The target is a HigA family addiction module antidote protein from Pseudomonadota: MTMHNPPHPGEFIREVYLKPHGITGRALAGKLGVAPSTLNRVLKGTSGISSEMALRLSKTLGRSPESWMAIQDQYELWQARRTIDLDTVEKIEFDTA

The starting design is an 83-residue minibinder: SEKELKKLLDSLRKAADSVAASGLSEEEKKTKIDVIASLALIAVYGYLRDNPSDDEIKEHFKEAFKNYPDALKTFEVIEKYFS

This is the structural model for those sequences.
Amino acid sequence: MTMHNPPHPGEFIREVYLKPHGITGRALAGKLGVAPSTLNRVLKGTSGISSEMALRLSKTLGRSPESWMAIQDQYELWQARRTIDLDTVEKIEFDTA
Amino acid sequence: SEKELKKLLDSLRKAADSVAASGLSEEEKKTKIDVIASLALIAVYGYLRDNPSDDEIKEHFKEAFKNYPDALKTFEVIEKYFS
């Protein structure tokens, strides 16, 4: 499915989990067991989330790890569709029945 | 567009209902429903970012996911952010 303008995972974390509950990025980094700088790059939107981070987020904030990866995937696909030129990419025709 | 988002939300709700009615284990159902609900939430988040006063979409989401209380709870947070 094609989604329009989904949030970066960092924005989703900040707006849905941190701000409403008064949780700081530093406190979240402590619970996740990661360096604050590692988390800060995600929260600023300059880094995506890895599968390892998805597992940590799932444990700390909830949602399945698969949900966290899906949030990342939708953002990345949206960004790629806006920047990637597919006009030069060719289709391979496979045999049909 | 608002029409296309409504269709996406309805499609995602139908997918969640299908998972709930399936023969999958309860753990697998929870995982798949979490994914589906998360997709619905980020879709409506993206729409409301550009259309924060669209109360019809807010009501549509709540009706579509009325049987999925975790999704509704998270949506309430998103709705408050854009109100």

The site combines the target's N-terminal loop, Met1 to Pro7, with two largely helical stretches, Glu11 to Pro20 and Arg63 to Gln74. The binder lays helix 2 across it, flanked by helices 1 and 4. All structures and outcomes here are computed, and none has been confirmed by experiment. Each mutant is built on and compared with the baseline, the best design so far.

## Mutant 1: Asp34→Glu and Tyr45→Arg

Binder Asp34 hydrogen-bonds through its backbone to target Ser67. Binder Tyr45 packs against target Pro7, Glu11 and Glu15 and hydrogen-bonds to Glu11. Would we regret ordering this pair?

Result: Probably; predicted binding gets much worse. Arg45 forms salt bridges with both glutamates and Glu34 reaches target Arg63 and Ser64, but binder Ser38 and Arg49 lose hydrogen bonds. Either substitution could be responsible.

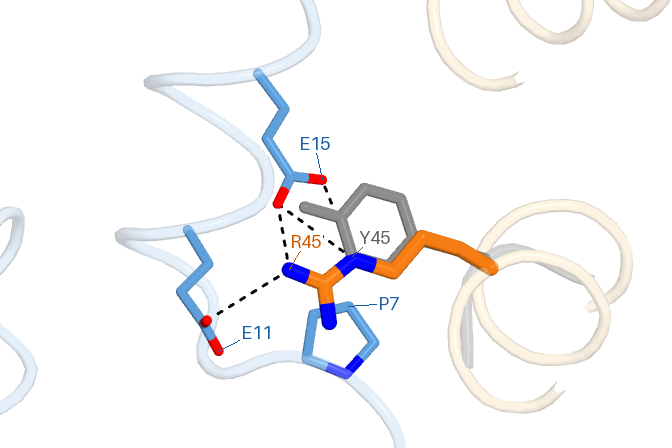
Tyr45→Arg beside target Pro7, Glu11 and Glu15, with the old side chain gray, the new one orange and target residues blue. These views use one predicted model apiece and draw its polar contacts as dashes; the text follows the consensus of the predictions, so the two can differ.

## Mutant 2: Asp34→Arg

Now Asp34, with its backbone bond to target Ser67, changes alone. True or false: the mutant is predicted to bind less well than the baseline?

Result: True, by a wide margin. The backbone bond survives, but arginine adds no contact, and binder Ser38 no longer packs against target Ile71. A positive charge is probably unwelcome so near target Arg63.

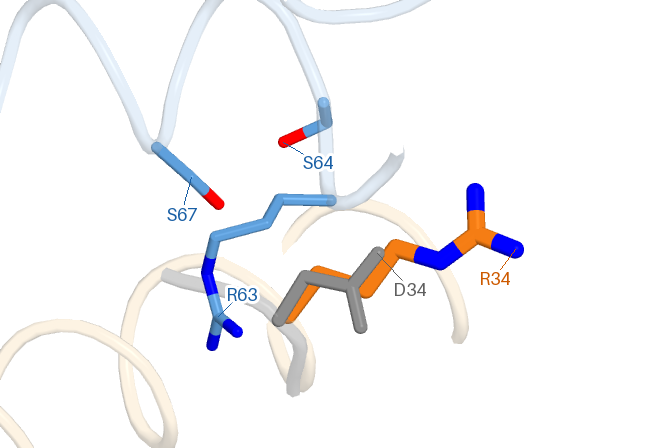
Asp34→Arg with target Arg63, Ser64 and Ser67.

## Mutant 3: Asp34→Gln

The same aspartate, bonded to target Ser67, becomes a neutral amide. Does that improve complementarity?

Result: No, predicted binding worsens. Gln34 keeps that bond, packs against target Arg63 and hydrogen-bonds to the backbone of Ser64. These additions apparently cannot replace a short, negatively charged side chain.

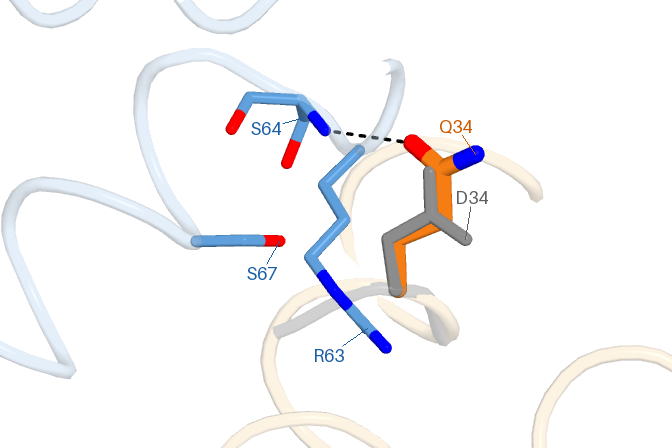
Asp34→Gln near target Arg63, Ser64 and Ser67.

## Mutant 4: Tyr45→Gly and Asp50→Asn

Binder Tyr45 lies across target Pro7, Glu11 and Glu15, while binder Asp50 only grazes target His4 and Asn5. Is this mutant a poorer binder than the baseline?

Result: Yes, far poorer in the prediction, with no reliable bound arrangement to inspect. Glycine removes a broad packing surface and tends to destabilize helices, a plausible cause, though Asn50 may contribute.

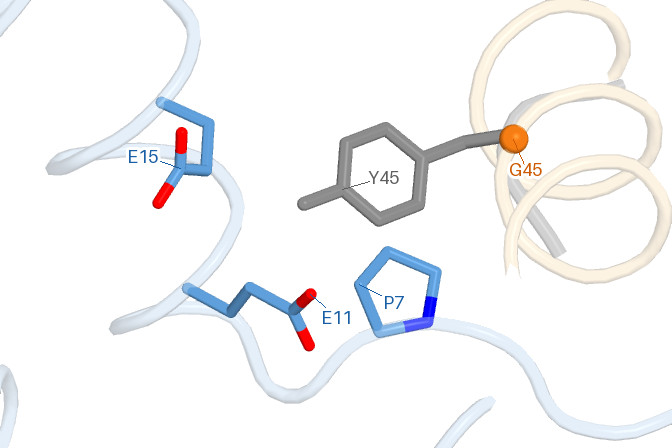
Tyr45→Gly with target Pro7, Glu11 and Glu15.

## Mutant 5: Leu39→His and Ile42→Phe

Binder Leu39 rests on target Met3 and Gln74. Binder Ile42 sits among target Met3, Pro7, Phe12, Ile71 and Gln74. What do two rings here do to binding?

Result: They severely impair predicted binding, and the binder cannot be placed with confidence. A polar histidine or a bulky phenylalanine might each disrupt this largely hydrophobic patch; the pair does not tell us which.

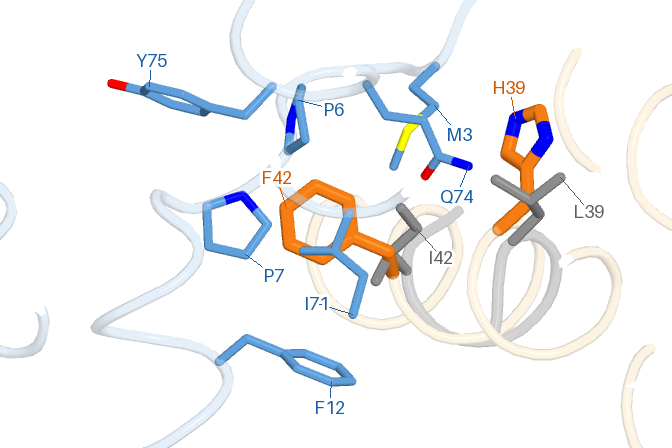
Leu39→His and Ile42→Phe amid target Met3, Pro7, Phe12, Ile71 and Gln74.

## Mutant 6: Leu12→Trp and Asp34→Pro

Leu12, in binder helix 1, touches target Met1, and binder Asp34 has its backbone bond to target Ser67. Is this pair harmful or helpful?

Result: Very harmful to predicted binding. Trp12 packs against target Met3 instead. Pro34 touches target Arg63, but both it and binder Ser38 lack their former bonds to Ser67. Proline may strain helix 2, although tryptophan's bulk could also be to blame.

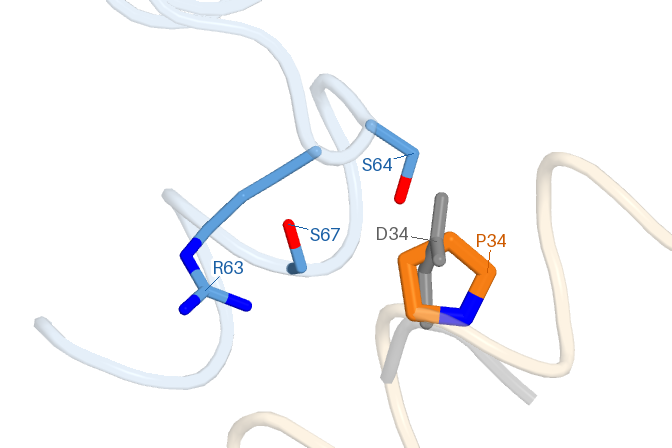
Asp34→Pro beside target Arg63, Ser64 and Ser67.

## Mutant 7: Leu8→Gln and Val77→Ile

Leu8, in binder helix 1, packs against target Met1. Val77, in helix 4, meets target Val16 and Pro20. Would we regret ordering this one?

Result: No, predicted binding improves, and both substitutions enter the baseline. Gln8 keeps Met1 and adds a hydrogen bond to the backbone of target Thr2. Ile77 keeps its partners and may cover them more fully. The credit cannot be divided between them.

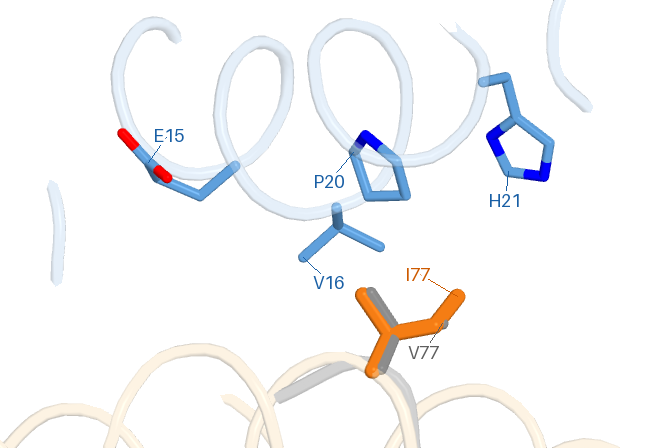
Val77→Ile with target Glu15, Val16, Pro20 and His21.

## Mutant 8: Asp50→Glu

In the new baseline, binder Asp50 hydrogen-bonds to target His4. True or false: lengthening it weakens predicted binding?

Result: False; it is expected to bind about as well, and Asp50 stays. Glu50 packs against His4 and bonds to both His4 and target Asn5, while binder Arg49 loses its packing on Asn5. This end of helix 2 seems to accommodate either acid.

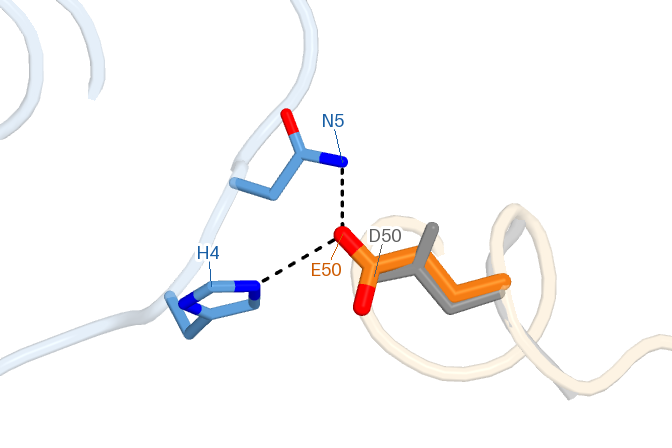
Asp50→Glu next to target His4 and Asn5.

## Mutant 9: Ile42→Leu

Binder Ile42, enclosed by target Met3, Pro7, Phe12, Ile71 and Gln74, becomes its isomer. Does complementarity improve?

Result: No, predicted binding worsens. Leucine touches the same residues, so its contacts alone do not explain the loss. Binder Ser38 loses target Ile71 and binder Arg49 loses a bond to target Asn5, suggesting that the different branching shifts how the helix sits.

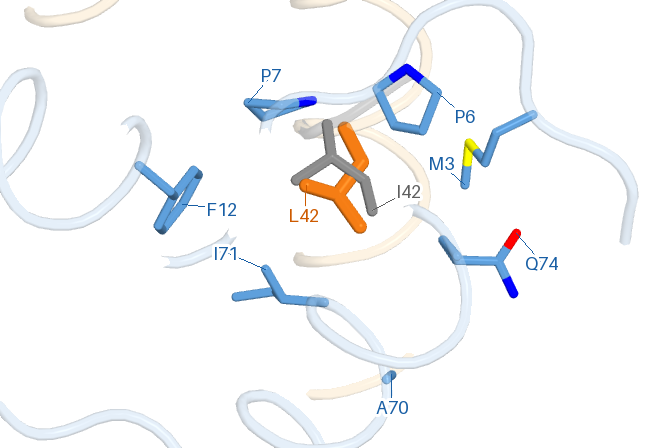
Ile42→Leu among target Met3, Pro7, Phe12, Ile71 and Gln74.

## Mutant 10: Asp34→Glu and Ala43→Phe

Binder Asp34 bonds through its backbone to target Ser67, and the small binder Ala43 lies against target Met3. Does enlarging both make a poorer binder?

Result: Yes, a much poorer one is predicted. Phe43 spreads over target Met1, Thr2 and Met3, and Glu34 adds a bond to the backbone of target Ser64. Crowding may outweigh the extra contact. Glu34 also appears in mutant 1, making it a suspect, but it is never tested alone.

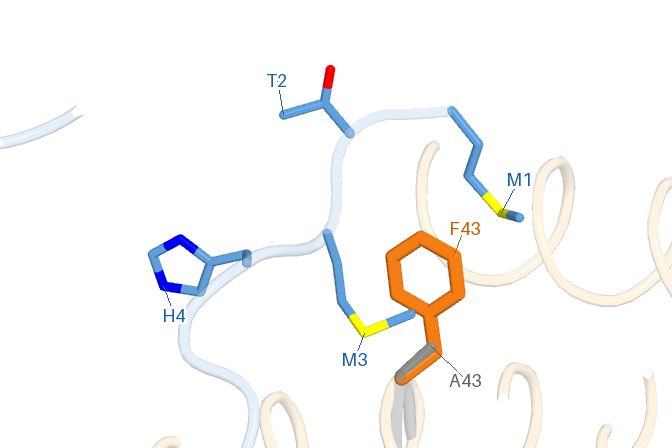
Ala43→Phe with target Met1, Thr2, Met3 and His4.

## Mutant 11: Leu39→Ile and Ile78→Leu

Binder Leu39 packs against target Met3 and Gln74, while binder Ile78 now only brushes target Val16. What does exchanging these isomers do?

Result: It sharply impairs predicted binding. Leu78 settles onto Val16, but Ile39 merely skims target Met3 and Ala70. Lost packing at position 39 is a likely cause, though the substitutions are not separated.

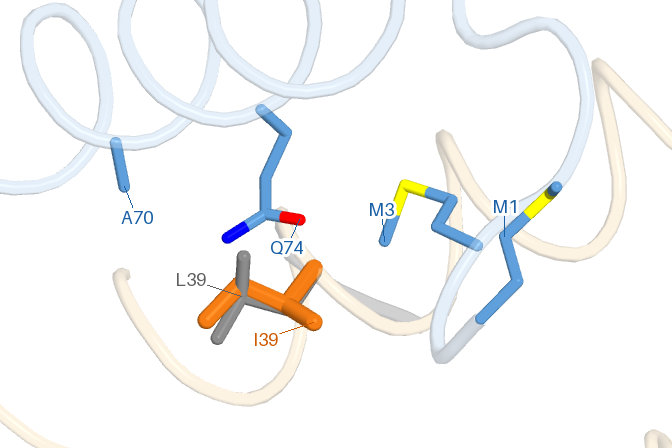
Leu39→Ile near target Met3, Ala70 and Gln74.

## Mutant 12: Tyr45→Phe

Binder Tyr45 currently packs against target Pro7 and Glu11 and hydrogen-bonds to Glu11. Is removing its hydroxyl harmful or helpful?

Result: Neither, according to the prediction, so Tyr45 stays. Phe45 loses the hydrogen bond but covers Pro7, Glu11 and also target Glu15. The ring appears to matter more than the hydroxyl.

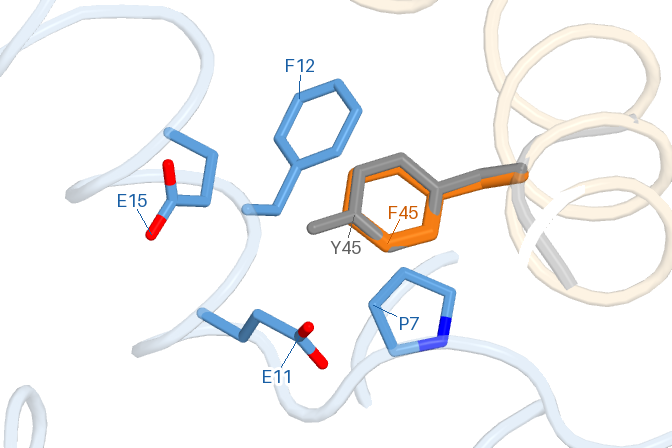
Tyr45→Phe with target Pro7, Glu11, Phe12 and Glu15.

## Mutant 13: Tyr81→Arg

Tyr81, near the end of binder helix 4, packs against target Glu15. Would we regret ordering arginine here?

Result: No, predicted binding improves, and Arg81 joins the baseline. It keeps the packing and adds a salt bridge to Glu15, which probably outweighs the like charge of nearby target Lys19. Binder Asp34 also gains hydrogen bonds to target Ser64 and Ser67.

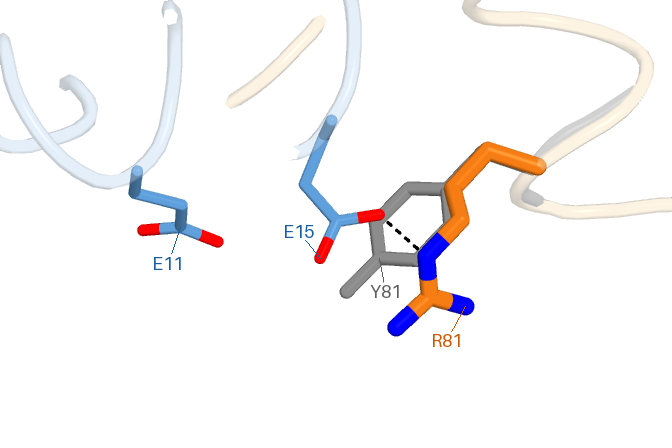
Tyr81→Arg beside target Glu11 and Glu15.

## Mutant 14: Leu39→Arg

Binder Leu39, still resting on target Met3 and Gln74, takes a long, charged side chain. True or false: predicted binding falls below the baseline?

Result: True. Arg39 makes only glancing contact with those residues, and binder Asp34 and Val35 lose their bonds to target Ser67. As with histidine and isoleucine earlier, the outcome fits a need for both leucine's hydrophobicity and its shape.

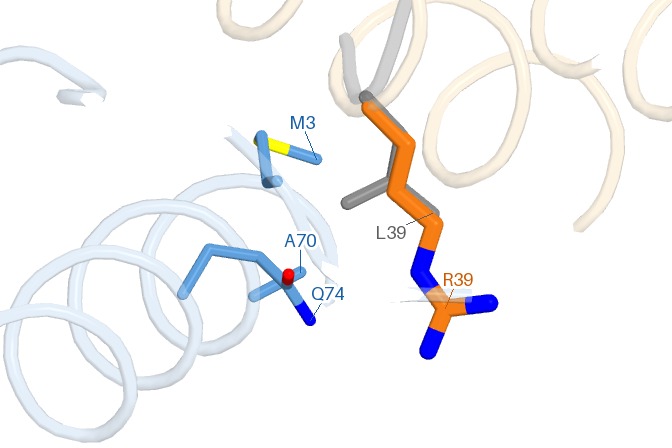
Leu39→Arg with target Met3, Ala70 and Gln74.

## Mutant 15: Gly46→Asn

Gly46, in binder helix 2, lies in faint contact with target His4, Asn5 and Pro7. Does giving it a side chain improve complementarity?

Result: No, predicted binding worsens greatly. Asn46 bonds to the backbone of target His4 and packs against Pro6, but binder Arg49 loses a bond to Asn5 and binder Arg81 its packing on target Glu15. Glycine probably leaves room for the target's loop to approach closely.

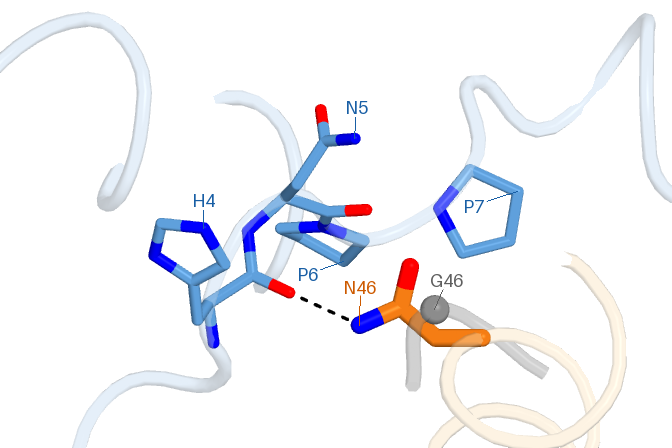
Gly46→Asn against target His4, Asn5, Pro6 and Pro7.

## Mutant 16: Asp34→Tyr

In this baseline, binder Asp34 forms a salt bridge with target Arg63 and hydrogen-bonds to Ser64 and Ser67. Does tyrosine make a poorer binder?

Result: Yes, a poorer one is predicted. Tyr34 packs against Arg63 and Ser64 but gives up all those polar interactions, and binder Ser38 loses its bond to Ser67. Packing seems an inadequate replacement for a compact carboxylate.

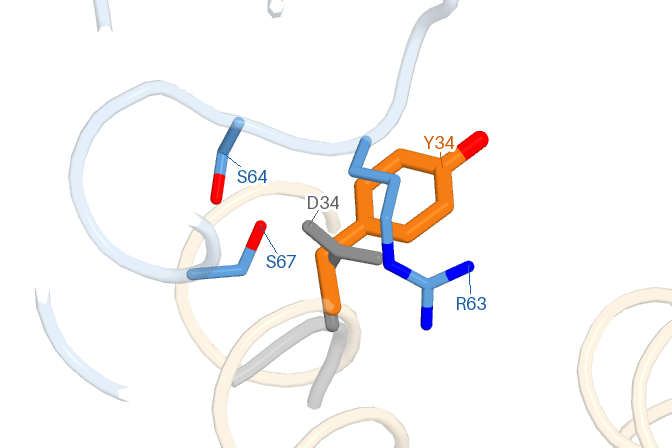
Asp34→Tyr with target Arg63, Ser64 and Ser67.

## Mutant 17: Thr31→Tyr

Thr31, early in binder helix 2, now has only slight contact with target Ser64 and Glu66. What does tyrosine do to binding?

Result: It impairs predicted binding. Tyr31 packs against both and hydrogen-bonds to Glu66, while binder Asp34 loses a bond to Ser64. The ring may intrude on the aspartate's polar network.

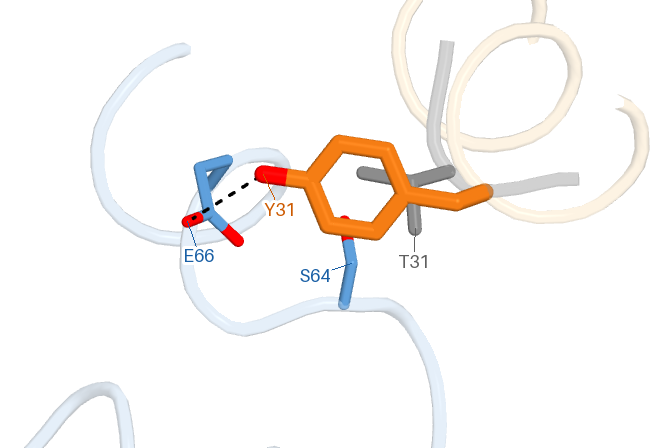
Thr31→Tyr near target Ser64 and Glu66.

## The final design

The best design is mutant 13, carrying Leu8→Gln, Val77→Ile and Tyr81→Arg. It is predicted to bind better than the start, with a confidently modelled interface.

Its sequence is: SEKELKKQLDSLRKAADSVAASGLSEEEKKTKIDVIASLALIAVYGYLRDNPSDDEIKEHFKEAFKNYPDALKTFEIIEKRFS

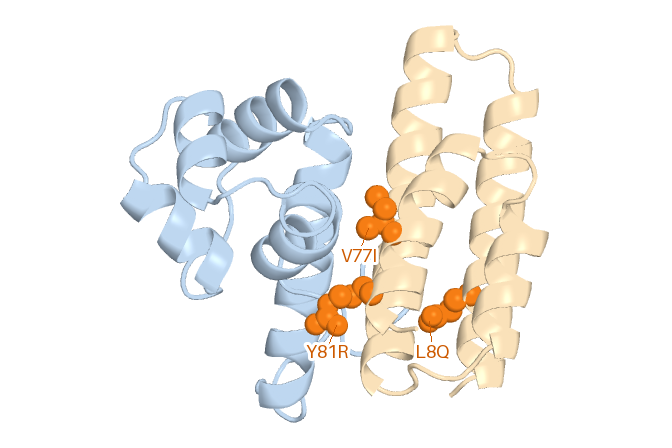
The final complex, with the target pale blue, the binder pale orange and the side chains that differ from the start as orange spheres.

## What this target wants

The predictions favor a closely fitted helix 2. Binder Leu39 and Ile42 supply aliphatic packing around target Met3 and Gln74, with Ile42 extending to Pro7, Phe12 and Ile71. Position 45 suits an aromatic ring, tyrosine or phenylalanine, and position 46 is best left as glycine.

Around that core, they favor aspartate at binder position 34, facing target Arg63, Ser64 and Ser67. Binder Ser38 and Arg49, never varied, add bonds to the target's Arg63–Ser67 and Asn5–Glu11 regions respectively, and position 50 accepts either acid. On the flanks, the preferred choices are Arg81 opposite target Glu15, and Gln8 with Ile77, supported only as a pair.

The predictions disfavor replacing Asp34, reshaping positions 39 and 42, and adding bulk at 31, 46 and possibly 43. In these models, a new contact is a poor bargain when it comes with the loss of neighboring ones.